# Antibody Fv variants against the RimM PRC barrel

The starting design is an antibody Fv that sits across strands and adjoining loops of the PRC barrel domain of ribosome maturation factor RimM from Geobacillus thermodenitrificans.

Target: EGEYYFHEIIDCTVVTEAGETIGKVKEILTPGANDVWVVRRQDGTDALIPYIDDVVMHVDPERKIIIIRPMEGL

Starting design: VH: QITLKESGPTLVKPTQTLTLTCTFSGFSLSTKKVSISWIRQPPGKALEWLASIDWSDRKHNNPSLKSRLTVTKDTSKNQVVLTMTNMDPVDTATYYCARSHGKKNLLRALDIWGQGTLVTVSS VL: DIQMTQSPSSLSTSVGDRVTITCRASQDIYDFLAWYQQKPGKAPKLLIYAADSLASGVASRFSGSGSGTDFTFTISSLQPEDVATYFCQQYLIASLTFGQGTKLEIK

The two are predicted to dock like this:
């Protein structure tokens, strides 16, 4: 639990706790301490979501859904 | 075993502030993804969510009541406190606290409930 | 906010009958839906989470189905101890909402 294969995260729909759909995960960056999930918005821009407990509330690979806390720059 | 119990006054006058304490055991609110929610139920009516507080001290209030509600926690005492200002007779209800365990697919489903406490608001 | 609409408001049926209760969400909640049983004078008890997963210790005659916006709760063979009010609840977003409840009685 808490560890996922990249294919389990790619294409997951990212939704905020306020009900806003951000987009789908297209790419995972591994810069060191924490993975960063690159989420493609419907307008073609990207959001960067750090994989940390204060941001990522729930990950469901089977339903392809991720729930996050709203953050600045989304 | 996991338990939650609501405590506080059972009779409150209109305009007063209600303070309820949820005391729990068998788990810690410092456990990641765990949260406590307050729910009320007027006699014979539907359940209404009031407020939640989670392990990271993140709080959510029902928007229709949000200026009246404050929720805080004391993790060392295993307590969550709800404060509701400007009570009115329409606020008469049984008040519950309930736990959500964020593991797997439970997220914010309320798996353990307290017994509830009836709060009557009357002159 | 996500509104939850239950149907029917009340239901009277016989022991042994199949009971079906429906719940509709005002927007896609995937399968983040729970069902609760509340007996008179008692706190609600979680029966079903994730639309179709049985909570620990819950009898197998209870089941749930659905995803998206339309959900169904079923009791396969009604027992006398199942007289209660049943609530659905969405938990996709932090602003939790409940259906208005379905009161189940024995004829």
């Amino acid at each position: 639990e808490g560890e996922y294969y990249f294919h389990e995260i790619i294409d997951c729909t990212v939704v905020t706790e306020a009900g806003e759909t951000i987009g789908k995960v297209k790419e995972i960056l591994t810069p060191g301490a924490n993975d960063v999930w690159v989420v493609r918005r419907q307008d073609g821009t990207d959001a960067l979501i750090p994989y940390i407990d204060d941001v990522v509330m729930h990950v469901d690979p089977e339903r392809k859904i991720i729930i996050i806390r709203p953050m600045e720059g989304l | 075993q996991i338990t939650l119990k609501e405590s506080g006054p059972t009779l409150v006058k209109p305009t007063q502030t209600l303070t309820l304490t949820c005391t729990f055991s068998g788990f810690s609110l410092s456990t990641k993804k765990v949260s406590i929610s307050w729910i009320r139920q007027p006699p014979g009516k539907a359940l209404e969510w009031l407020a939640s507080i989670d392990w990271s001290d993140r709080k959510h209030n029902n928007p229709s009541l949000k200026s009246r509600l404050t929720v805080t926690k004391d993790t060392s005492k295993n307590q969550v406190v709800l404060t509701m200002t400007n009570m009115d007779p329409v606020d008469t209800a049984t008040y519950y606290c309930a736990r959500s365990h964020g593991k797997k697919n439970l997220l914010r489903a309320l798996d353990i409930w307290g017994q509830g406490t009836l709060v009557t608001v009357s002159s | 906010d996500i509104q939850m609409t239950q149907s029917p408001s009340s239901l009277s049926t016989s022991v042994g009958d199949r009971v079906t209760i429906t719940c509709r969400a005002s927007q896609d909640i995937y399968d983040f839906l729970a069902w609760y049983q509340q007996k008179p004078g008692k706190a609600p008890k979680l029966l079903i989470y994730a639309a179709d997963s049985l909570a620990s210790g819950v009898a197998s005659r209870f089941s749930g189905s659905g995803s998206g916006t339309d959900f169904t709760f079923t009791i396969s063979s009604l027992q006398p101890e199942d007289v209660a009010t049943y609530f659905c609840q969405q938990y996709l977003i932090a602003s939790l909402t409940f259906g208005q409840g379905t009161k189940l009685e024995i004829k």

Binder residues are marked HC (heavy chain) or LC (light chain), and unmarked residues belong to the target. Numbering is sequential along each chain. The HC loops meet D53, V56, M57, H58 and R69, while the LC loops cover hydrophobic I65 and I67 and reach E17, A18 and R63. All structures and effects here come from computational prediction, and real binding may differ.

## 1. HC R58->K/N105->L

HC R58 in CDR-H2 lies against the like-charged R69, and HC N105 in CDR-H3 grazes H58, D60 and R63. The pair is predicted to be tolerated, without gain, so the parent sequence stays. Lysine keeps a positive residue against R69, and leucine only brushes H58.

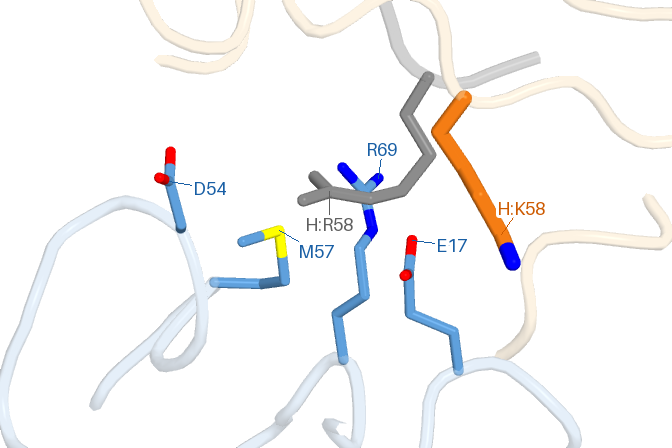
HC R58->K near M57 and R69, with the old side chain gray, the new one orange and target residues blue. Throughout, dashed lines are the polar contacts of just the one model drawn; the description keeps to bonds found in a majority of the models.

## 2. HC K104->R

HC K104 in CDR-H3 hydrogen-bonds to H58 through its backbone. Arginine is predicted to impair binding. No reliable pose emerges, and a backbone contact does not explain why this conservative mutation matters.

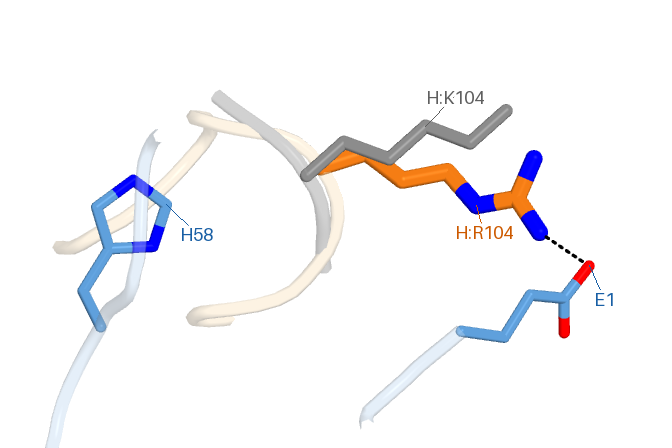
HC K104->R with target E1 and H58.

## 3. HC W55->D/LC I93->F

HC W55 in CDR-H2 rests on M57, and LC I93 in CDR-L3 on E17 and A18. Together the mutations are predicted to be damaging. The Fv's placement becomes uncertain; lost tryptophan packing or added phenylalanine bulk could be responsible.

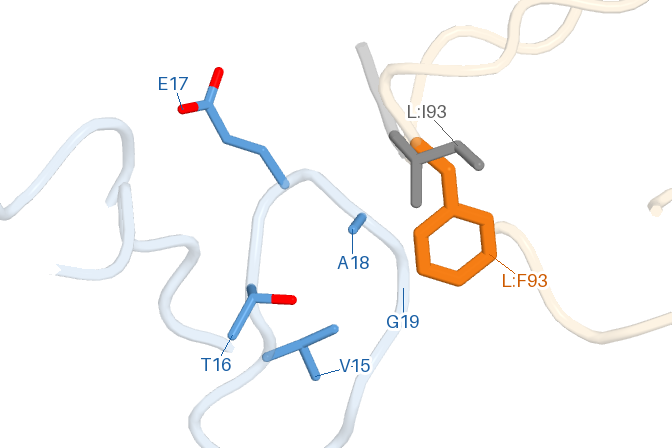
LC I93->F beside the target stretch from V15 to G19.

## 4. HC W55->A

This design removes the ring that covers M57 and changes nothing else. The mutation is predicted to impair binding. There is no dependable pose, but the result suggests that the tryptophan's broad surface helps seat the HC.

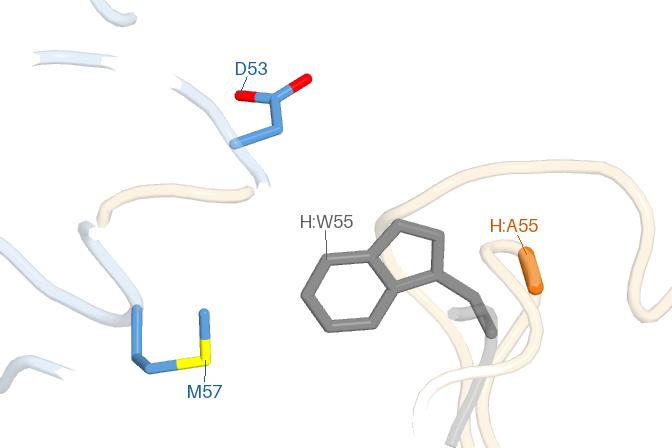
HC W55->A near target D53 and M57.

## 5. LC I93->S

LC I93 contacts E17 and A18. Serine is predicted to be tolerated, leaving the parent sequence in place. It still touches A18 and hydrogen-bonds to the E17 backbone, while LC Q27 gains a bond to the G19 backbone. Losses at M57 and H58 may offset such gains.

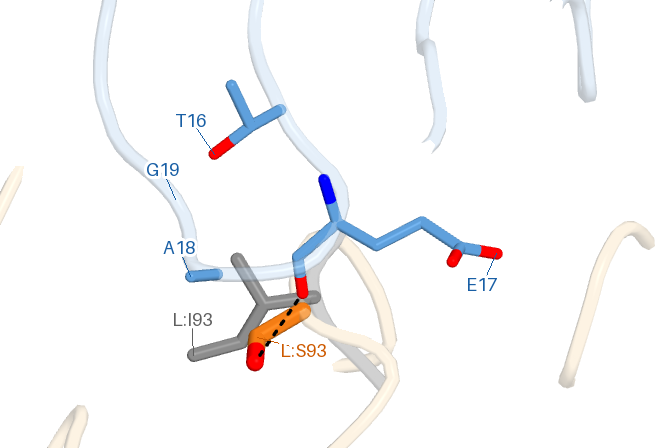
LC I93->S with target E17, A18 and G19.

## 6. HC K104->R/LC F32->V/I93->V

LC F32 in CDR-L1 covers H58, I65 and I67; HC K104 bonds to H58, and LC I93 meets E17 and A18. The combination is predicted to be damaging. It yields no trustworthy pose, and since the arginine is unfavorable alone, the valines cannot be judged.

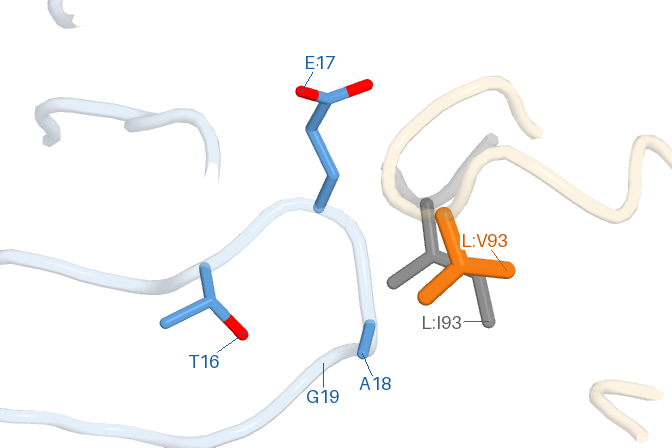
LC I93->V beside target E17 and A18.

## 7. HC K32->A

HC K32 in CDR-H1 lies against D53 and forms a salt bridge with it. Truncating it is predicted to impair binding. The pose is unresolved, plausibly because alanine offers this acidic loop residue no countercharge.

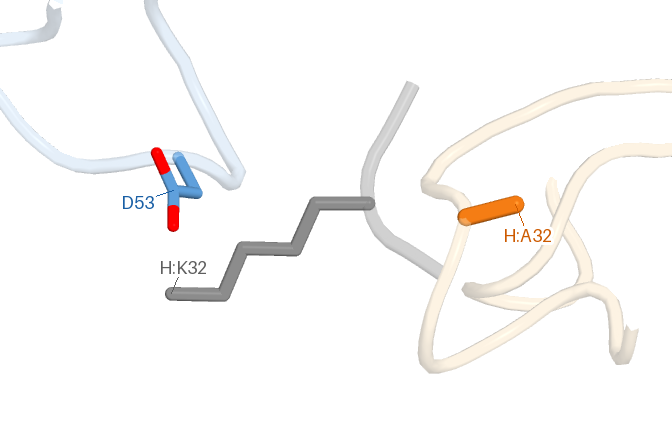
HC K32->A near target D53, with the variant laid onto the earlier design's pose.

## 8. HC L107->G

HC L107 in CDR-H3 leans on H58. Glycine is predicted to be damaging in this parent sequence. No clear docking remains, perhaps through lost packing or a more flexible loop.

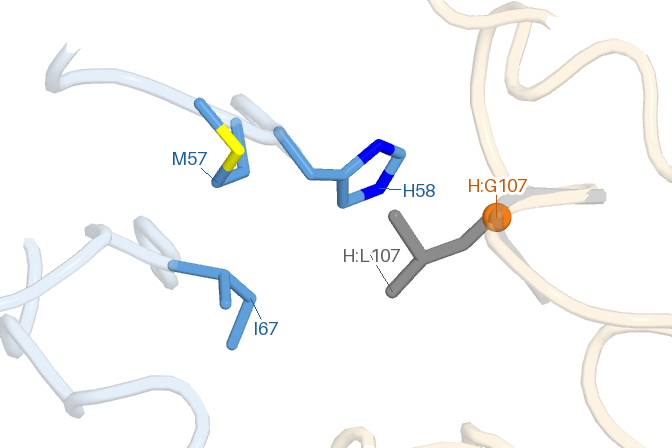
HC L107->G with target M57, H58 and I67.

## 9. HC R58->Y

HC R58 presses one positive side chain against another, R69. Tyrosine is predicted to improve binding and enters the parent sequence. It keeps the R69 contact, though HC K33 slips off M57. A neutral ring probably lies against arginine without repulsion, an advantage the lysine of design 1 lacks.

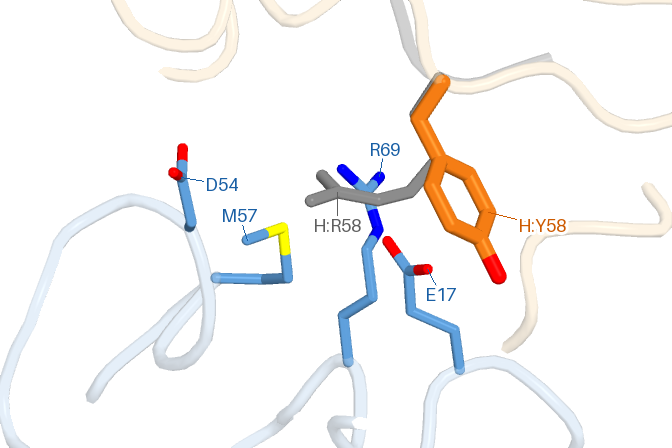
HC R58->Y among target E17, D54, M57 and R69.

## 10. HC S56->R/K104->Q/LC Y30->L

HC S56 in CDR-H2 hydrogen-bonds to R69, HC K104 bonds to H58, and LC Y30 in CDR-L1 rests on I65. This set is predicted to be severely damaging. Without a reliable pose or separate tests the cause is open, although putting arginine beside R69 is a plausible contributor.

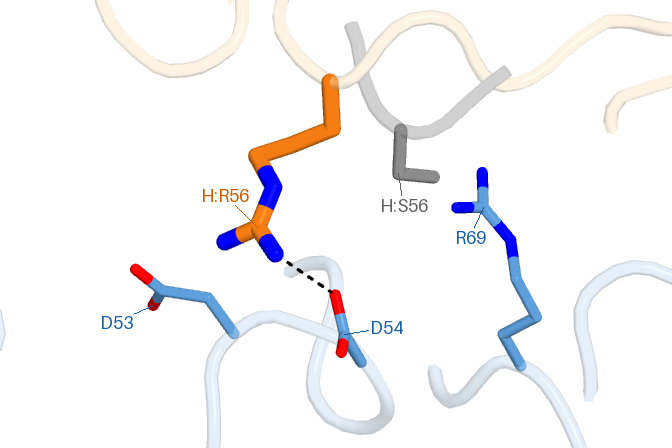
HC S56->R near target D53, D54 and R69.

## 11. LC Y30->E

The LC Y30 ring sits against I65. Replacing it with glutamate is predicted to impair binding. The complex is poorly defined, probably because a carboxylate is costly to bury on this hydrophobic strand surface.

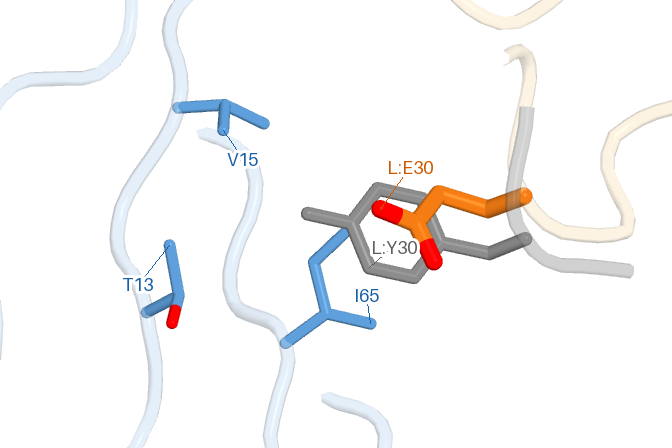
LC Y30->E with target T13, V15 and I65.

## 12. LC D31->G

LC D31 in CDR-L1 forms a salt bridge with R63 but also lies near the acidic D60. Glycine is predicted to be advantageous and is carried forward. It scarcely reaches R63, which now bonds to the LC A50 backbone, while HC H60 loses a bond to E17. Relief from repulsion, or extra room, may outweigh the lost bridge.

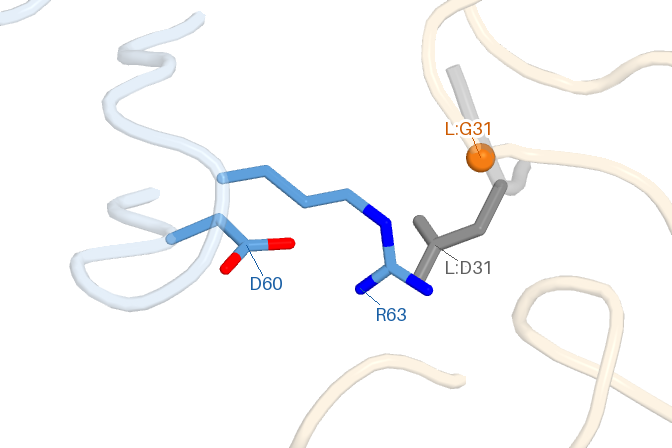
LC D31->G beside target D60 and R63.

## 13. HC L107->G

HC L107 still contacts H58 in the updated parent sequence. Its removal is again predicted to impair binding. This time a pose is available, and glycine hardly touches H58, consistent with a cost from lost packing.

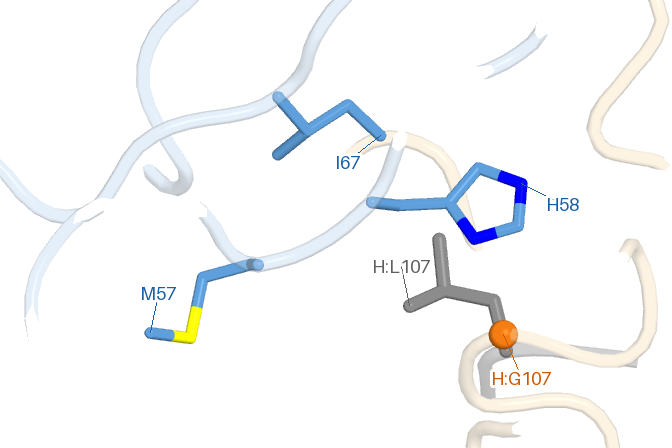
HC L107->G near target M57, H58 and I67.

## 14. HC K33->Y

HC K33 in CDR-H1 hydrogen-bonds to the V56 backbone. Tyrosine is predicted to be damaging. It bonds to D53 instead, and HC H60 regains E17. These bonds apparently do not replace the backbone contact or a positive charge near the acidic loop.

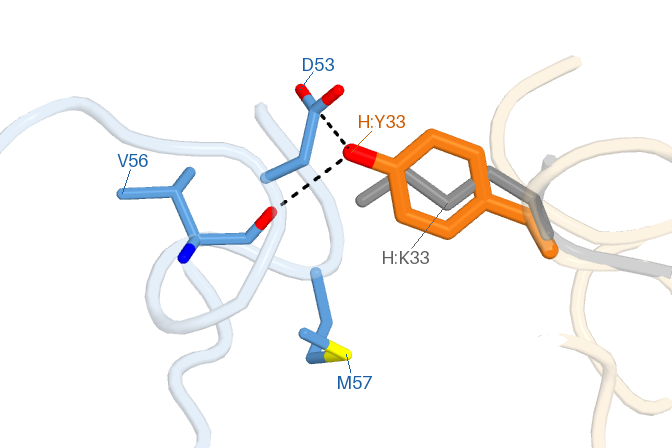
HC K33->Y with target D53, V56 and M57.

## 15. HC R108->K/LC G31->Q

HC R108 in CDR-H3 lies along E17 in a salt bridge, and LC G31 just reaches R63. The two mutations are predicted to impair binding. Lysine keeps the bridge but loses the packing and sits near R69. Glutamine bonds to D60 and contacts R63, whose bond to LC A50 disappears. Either change could account for the result.

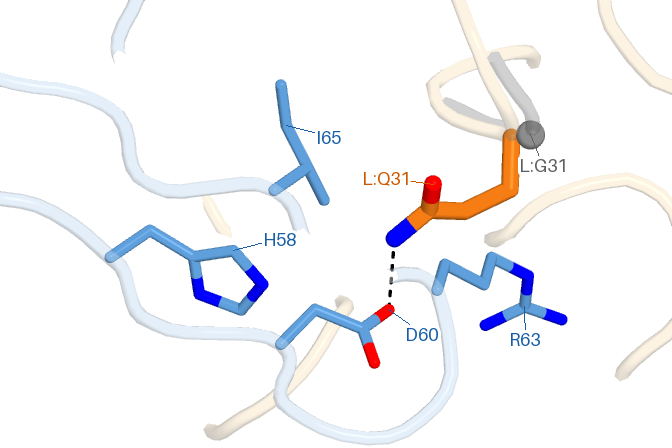
LC G31->Q among target H58, D60, R63 and I65.

## 16. HC K104->G/LC F32->L/I93->T

HC K104 now only grazes H58; LC F32 covers H58, I65 and I67, and LC I93 touches E17 and A18. The trio is predicted to improve binding and becomes the parent sequence. Glycine still grazes H58, leucine retains H58, and threonine retains A18. The reduced contacts do not explain the gain, and no single mutation can be credited.

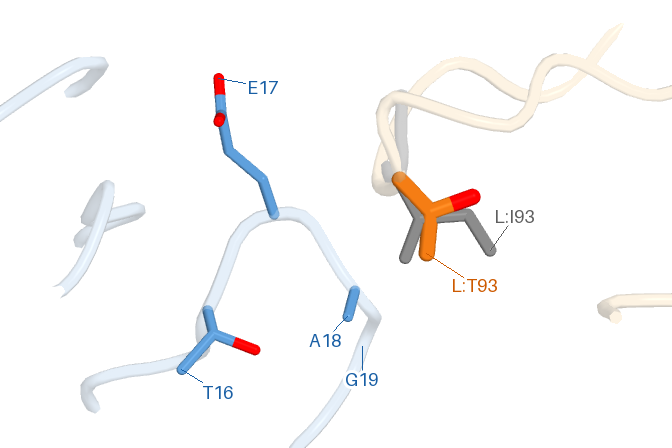
LC I93->T beside target T16, E17, A18 and G19.

## 17. HC G104->K/L107->G

HC G104 brushes H58, while HC L107 rests against it. The pair is predicted to be advantageous and is kept. Lysine has no stable target contact, and glycine only skims H58. Elsewhere, HC K33 gains a salt bridge to D53 and LC Y30 spreads onto T13 and V15, while HC N105 loses its H58 bond and LC L92 leaves I67.

This design differs from design 13 only by LC F32->L/I93->T, so those mutations may let the interface settle differently around HC G107.

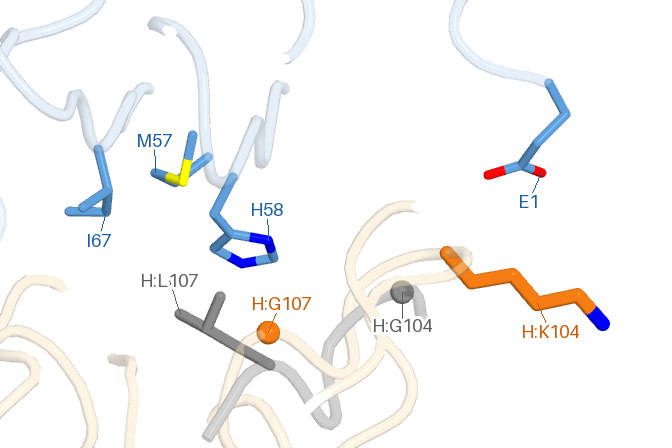
HC G104->K/L107->G with target E1, M57, H58 and I67.

## The final design and what the target favors

Design 17 is the best overall, predicted to bind far better than the start. It carries HC R58->Y/L107->G and LC D31->G/F32->L/I93->T.

Final design: VH: QITLKESGPTLVKPTQTLTLTCTFSGFSLSTKKVSISWIRQPPGKALEWLASIDWSDYKHNNPSLKSRLTVTKDTSKNQVVLTMTNMDPVDTATYYCARSHGKKNLGRALDIWGQGTLVTVSS VL: DIQMTQSPSSLSTSVGDRVTITCRASQDIYGLLAWYQQKPGKAPKLLIYAADSLASGVASRFSGSGSGTDFTFTISSLQPEDVATYFCQQYLTASLTFGQGTKLEIK

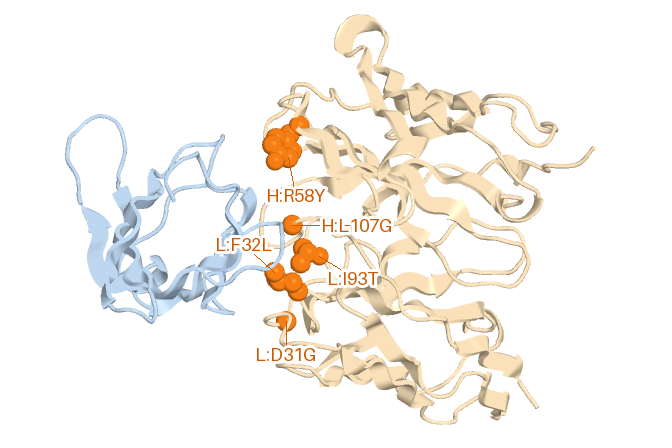
The final complex, with the target pale blue, the binder pale orange and side chains that differ from the start as orange spheres.

Around D53, the predictions favor lysines at HC 32 and 33 and tryptophan at HC 55, which now lies against that aspartate. At R69 they favor neutral, aromatic HC Y58, alongside a salt bridge from HC D54. E17 is held by HC R108, HC H60 and the LC A94 backbone.

On the strand face, the modelled interface uses hydrophobic side chains: LC Y30, L32 and L92 together cover V15, H58, I65 and I67. Beside D60 and R63, glycine is preferred at LC 31, with LC A50 and D52 engaging R63. LC 93 accepts a small polar residue.

The predictions argue against an acid at LC 30 or 31, arginine at HC 58, and truncation of HC K32 or W55. They favor glycine at HC 107 only in the design that also carries LC L32 and T93, so these positions are best evaluated together.